Nanobody mutations at the interface with a Fic-like domain protein

The target was Filamentation induced by cAMP protein Fic-like C-terminal domain-containing protein.

Target sequence: MIDEVTAVEGAPDVTDQVGTKQGLSKEQVDLLQTCVEEAPITRLMNVAGRSNRTKFRAAVLNPLLDSGLIEMTQPDSPRSPTQKYRLTALGKQILAKNKG

Starting nanobody: QVQLVESGGGLVQTGGSLRLSCAASGRTSSIAAVGWFRQAPGKEREFVSSILVKIGYPFYANSVKGRFTISRDNAKNTVYLQMNSLKAEDTAVYYCAALVRPSEPVGDPKLYDYWGQGTQVTVSS

Predicted complex (target, then binder):
Amino acid sequence: MIDEVTAVEGAPDVTDQVGTKQGLSKEQVDLLQTCVEEAPITRLMNVAGRSNRTKFRAAVLNPLLDSGLIEMTQPDSPRSPTQKYRLTALGKQILAKNKG
Amino acid sequence: QVQLVESGGGLVQTGGSLRLSCAASGRTSSIAAVGWFRQAPGKEREFVSSILVKIGYPFYANSVKGRFTISRDNAKNTVYLQMNSLKAEDTAVYYCAALVRPSEPVGDPKLYDYWGQGTQVTVSS
């Protein structure tokens, strides 16, 4: 089976190949991979091995949201119990560069 | 509401190095990315490098790949551009700029909200 990830990606600015050397932590890559399919915060916390929701939001989740790599599926209801997170276009581009 | 001040420019010989700094003040928590752009006489402003300051992820133009390194020190609200192996073609005024909108392309100068005044870099043979 040909890897569907390579077939889905647009043509990001490939002139930035050096950026992947100093890029995402393993934790961040694992979380972005998890967000390929929409994921609730509990799954993201499990992937990261973190149990403190408040600390996870502040130290891990919010930096990814604020950088524009992931987004809420329900942005008008940030505290929704059904809230999930998914990759943005930028997140997909960065993840593709880091999965080599 | 964000002020940017560049420093570190100057005159250097081909093959030499310089380190540029971009110090940010004001509402710095709103910044998603800091970018460096440059403009040589008679040319359009071009993208050099940028960094997603909240996570430290860098981008580079192909012309500077392998020679320039962008980094950040969030405690000082400062972004650095280490420029090694400088060439005559690198001569330009270098500007830092801040992008506040998440998900915006980081290489398009028209999308950057705040700009510094620029610092001259001159590479002589």

All structures and binding effects described here were predicted by computation, and none was measured.

1. K54Q+Y57S, in the nanobody's CDR2, came out far behind the starting design in the prediction. K54 had formed a salt bridge with target D66 and rested against P63, while Y57 had covered target G23, L24 and I94. The mutant could not be placed reliably. Losing the charge, the ring or both was a plausible cause, and the starting sequence remained the working design.

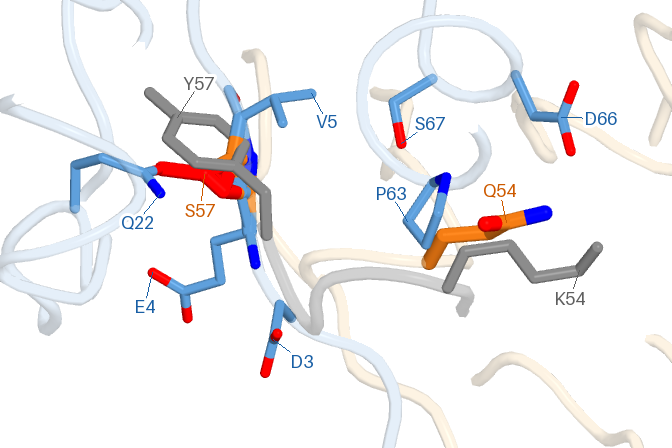
K54Q+Y57S with target Q22, P63, D66 and S67, showing old side chains in gray, new ones in orange and target residues in blue. Here and below, any dashes link polar atoms that lie close in one sampled model; only those that persist from model to model count as bonds in the text.

2. P102Y, in CDR3, had a strongly negative predicted effect. The proline had grazed target residues L65 through G68, and no dependable binding arrangement emerged with tyrosine. The larger ring may have lacked room, or the loop may have needed proline's rigidity.

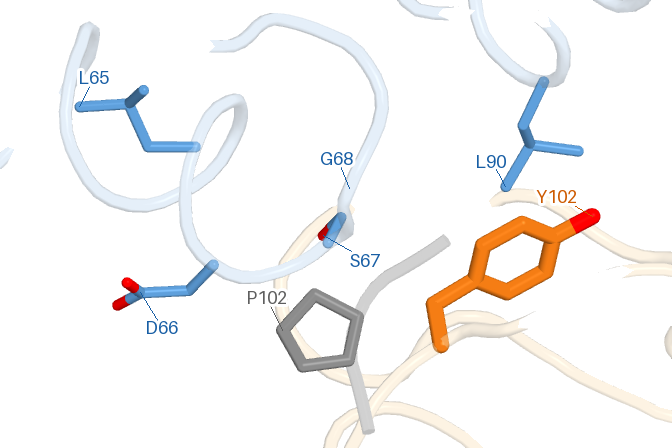
P102Y, overlaid on the earlier pose, with target L65, D66, S67 and G68.

3. With F59V, in CDR2, the modelled interface deteriorated sharply. Phenylalanine had lain against the nonpolar helix residues L90 and I94 of the target, whereas the mutant's placement was uncertain. Valine, although hydrophobic, was perhaps too short or branched too near the backbone.

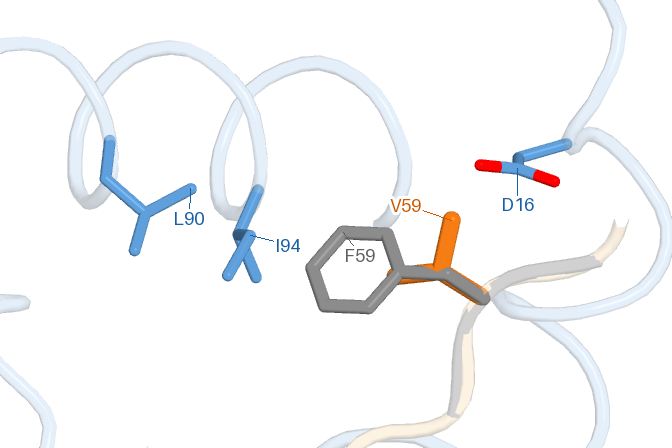
F59V, overlaid on the earlier pose, with target D16, L90 and I94.

4. L52Y+Y57F, both in CDR2, fell far behind in the prediction. L52 had lightly touched target S67, L69 and I94, the last also a partner of Y57. One mutation added bulk and the other removed a hydroxyl, but no trustworthy complex resulted, and their effects could not be separated.

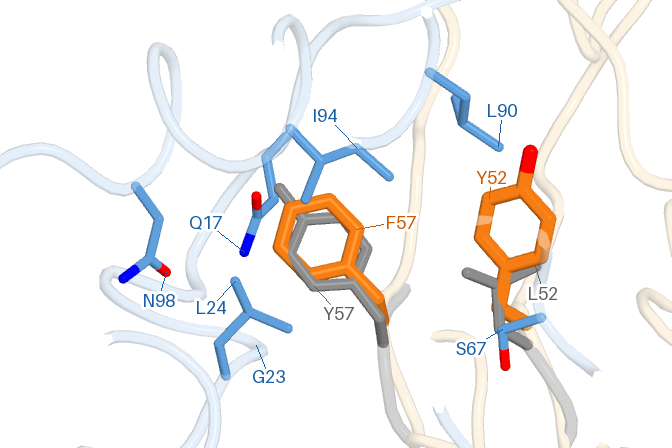
L52Y+Y57F with target G23, L24, S67, I94 and N98.

5. For L52T+S103Y, the predicted effect was strongly negative. S103, in CDR3, had hydrogen-bonded to the backbone of target G68, a bond that the much longer tyrosine would probably struggle to reproduce. Threonine also reduced the nonpolar surface at binder position 52. The mutant's orientation was unresolved, and either change could have been responsible.

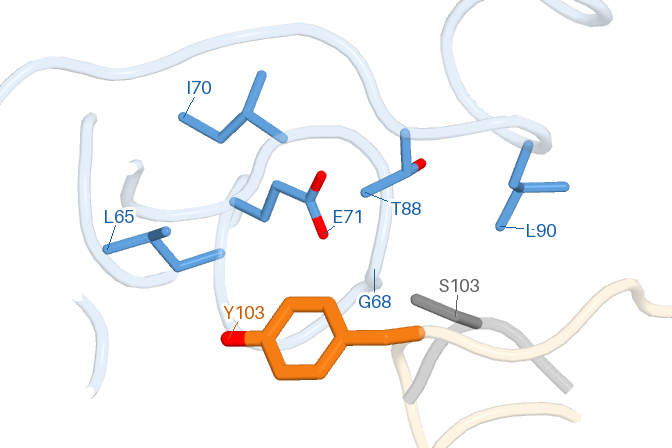
S103Y with target L65, G68, I70 and L90.

6. P105Q, in CDR3, improved the modelled interface and was carried into the working design. Neither residue touched the target consistently, so direct contacts did not explain the gain. The nanobody shifted, however: P102 now sat against target S67 and G68, and E104 against target L90, while S103 no longer bonded to target G68. Removing a proline may have let the loop settle differently.

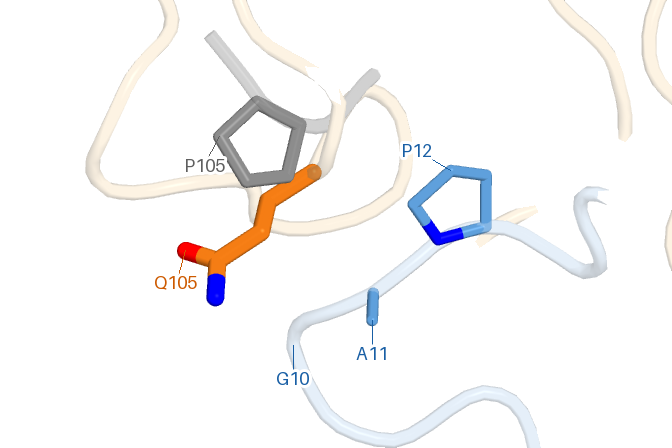
P105Q with target G10, A11 and P12, the earlier binder overlaid on the new pose.

7. G107S, in CDR3, left the prediction essentially unchanged and was not kept. Glycine had brushed target P12, and serine found no lasting partner. In the shifted complex, binder Y57 gained a hydrogen bond to target N98, with no evident net benefit.

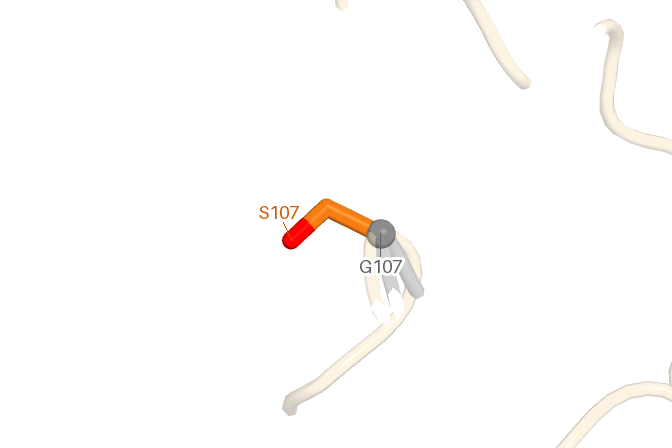
G107S, with the earlier binder overlaid on the new pose and no target residue near enough to draw.

8. A32Y+G107S came out far behind the working design in the prediction. A32, in CDR1, had only skimmed target D66; tyrosine pressed against target S67 and hydrogen-bonded to its backbone. Binder P102 lost its hold on target S67 and G68, and S107 had no regular partner. Since G107S alone was neutral, the tyrosine was the likelier cause, perhaps by displacing CDR3.

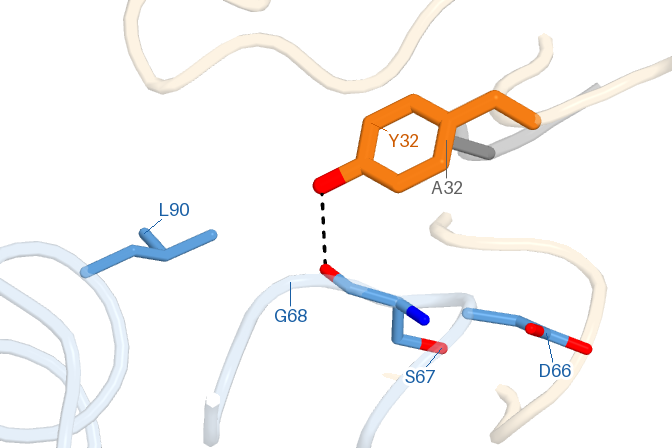
A32Y with target D66, S67, G68 and L90.

9. With A32Y+P102I, the modelled interface deteriorated greatly. Y32 again engaged target S67. Isoleucine kept the proline's contact with target G68 but not with S67, and binder K54 came away from target P63. Neither mutation was isolated, but the new hydrogen bond again seemed a poor trade for existing packing.

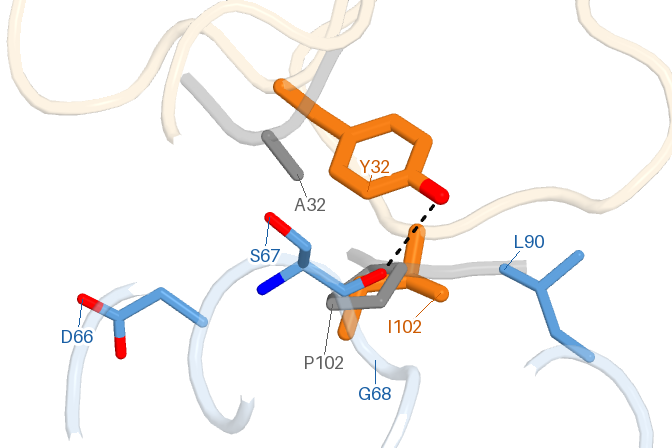
A32Y+P102I with target D66, S67, G68 and L90.

10. E104T+G107S, both in CDR3, had a negative predicted effect. Threonine retained the glutamate's contact with target L90 and added A89, while binder position 107 exchanged a faint contact with target P12 for one with V5. These contacts did not account for the decline, though the lost negative charge or the altered orientation may have mattered.

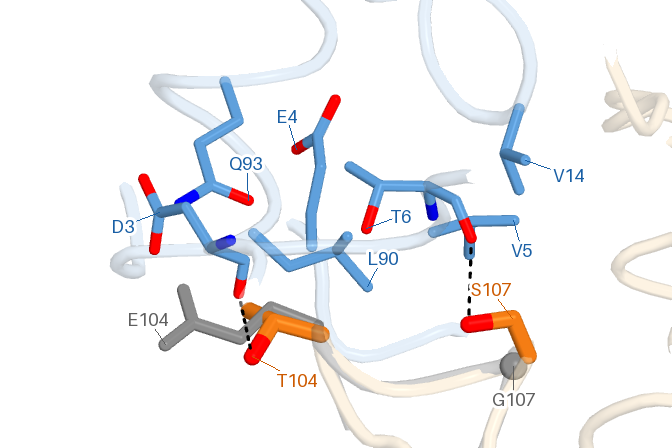
E104T+G107S with target V5, T6, L90 and Q93.

11. P58A+S103P came out ahead in the prediction and became the working design. In CDR2, P58 had by now no persistent contact, and alanine just reached target D16. S103 had grazed target L90, whereas proline settled against target S67. Binder P102 moved from target S67 and G68 to D66, and binder E104 left target L90. Consecutive prolines may have stiffened CDR3 against this helix end, although P58A could also have contributed.

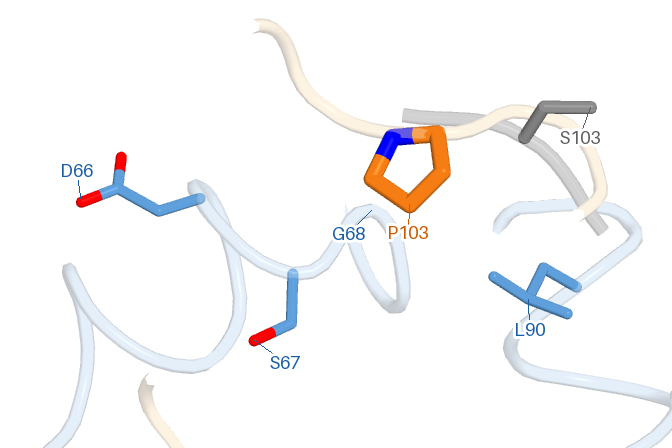
S103P with target D66, S67, G68 and L90.

12. P103S+Q105P, which restored the original CDR3, made the modelled interface deteriorate severely. Serine gave up the proline's contact with target S67, and binder L52 lost its packing there too. Binder position 105 had no stable partner before or after. Because A58 remained, that mutation alone appeared insufficient to sustain the earlier gains.

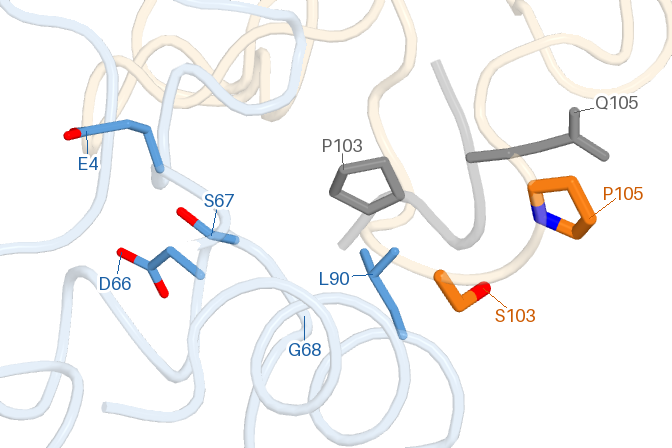
P103S+Q105P with target E4, D66, S67 and G68.

13. The predicted effect of F59Y+P102N was strongly negative. F59 had rested on target L90 and I94, and P102 on target D66; no credible placement was found for the mutant. A hydroxyl beside the nonpolar patch, a more flexible CDR3, or both could have been costly.

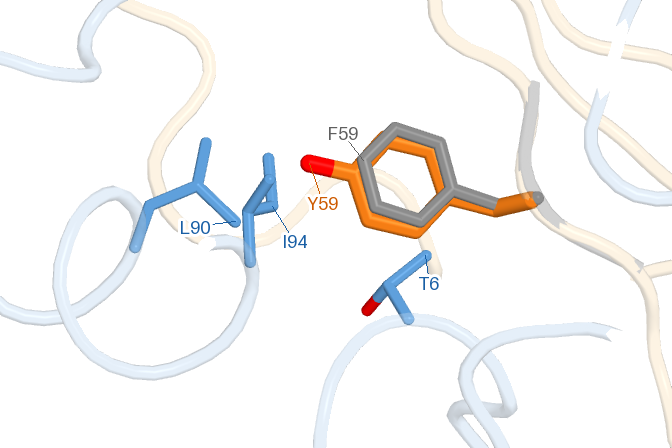
F59Y, overlaid on the earlier pose, with target T6, L90 and I94.

14. G56I+D108H, in CDR2 and CDR3 respectively, finished behind in the prediction. Neither original residue had engaged the target steadily. Isoleucine only brushed target Q22 and G23, and histidine target I2, which left the loss unexplained. Glycine's backbone freedom or aspartate's charge may have helped indirectly.

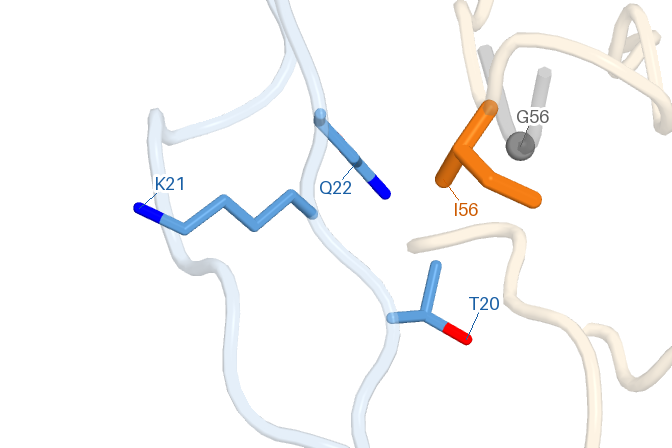
G56I with target T20, K21 and Q22.

15. With Y57F+Q105Y, the modelled interface deteriorated sharply. Phenylalanine kept the contacts with target G23, L24 and I94 and added V14, but could not make the hydrogen bond to target N98 that Y57 had in the working design. Y105 lay against target T6, where glutamine had lacked a partner. The extra packing apparently failed to offset the missing hydroxyl, a disturbed CDR3, or both.

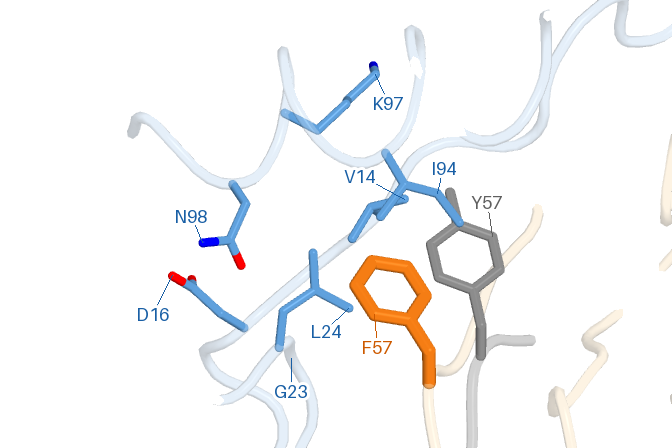
Y57F with target V14, G23, L24, I94 and N98.

16. L52E+Y57L came out far behind in the prediction. L52 had leaned on target S67, and Y57 had combined ring packing with its bond to target N98. The mutant's position was too uncertain to assign contacts. It may have suffered from a charge placed near nonpolar surface, or from leucine's lack of a ring and hydroxyl.

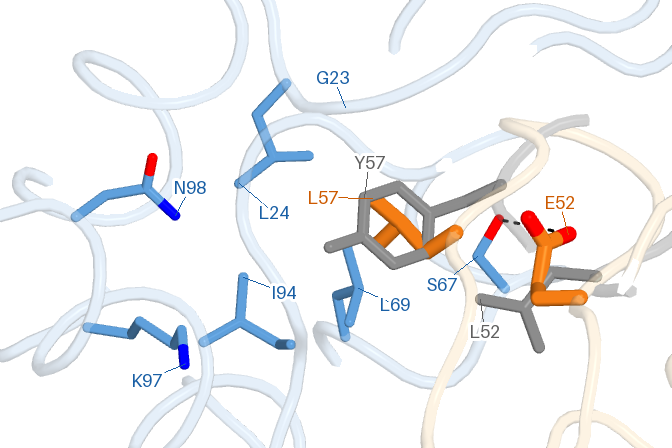
L52E+Y57L with target L24, S67, L69, I94 and N98.

17. F59M was about neutral in the prediction, and the working design kept phenylalanine. The nanobody shifted, and methionine held no regular contact in place of those with target L90 and I94. That packing thus seemed dispensable here, and valine's earlier failure may have reflected its branched shape or the different surrounding sequence.

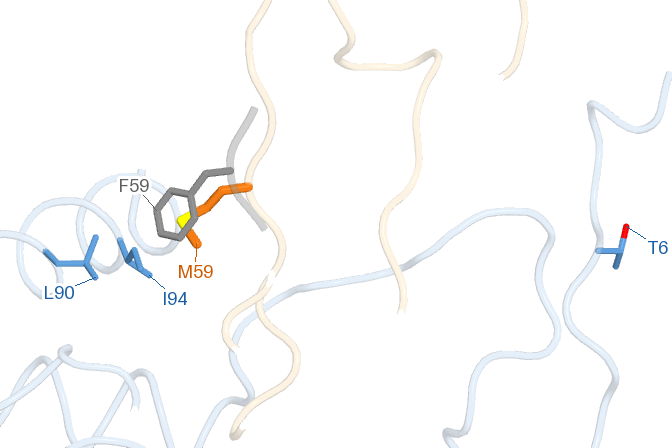
F59M with target T6, L90 and I94.

The best design overall was P58A+S103P+P105Q, which came out far ahead of the start in the prediction and had a confidently modelled interface.

Final sequence: QVQLVESGGGLVQTGGSLRLSCAASGRTSSIAAVGWFRQAPGKEREFVSSILVKIGYAFYANSVKGRFTISRDNAKNTVYLQMNSLKAEDTAVYYCAALVRPPEQVGDPKLYDYWGQGTQVTVSS

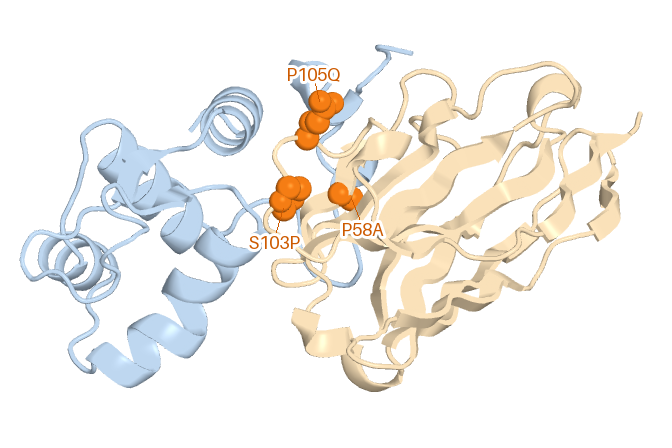
The final complex, with the target in pale blue, the binder in pale orange and the side chains of P58A+S103P+P105Q as orange spheres.

The predictions favored a binder whose CDR2 carried most of the interface: a positive K54 opposite target D66, an aliphatic L52 against target S67, and an aliphatic I55, never varied, against target P63, S67 and L69. They favored tyrosine at binder position 57, with its ring on target G23, L24 and I94 and its hydroxyl bonded to N98, although positions 52, 54 and 57 were only ever changed in double mutants. Binder position 59, by target L90 and I94, accepted phenylalanine or methionine, and framework N62 met target E9. In CDR3, the preferred combination was prolines at 102 and 103, against target D66 and S67, with glutamine at 105. The predictions disfavored valine at binder position 59 and tyrosine at 102, as well as mutants that put tyrosine at 32 or replaced L52, K54 or Y57. Above all, they favored preserving the fit around target D66 and S67 over adding contacts with larger side chains.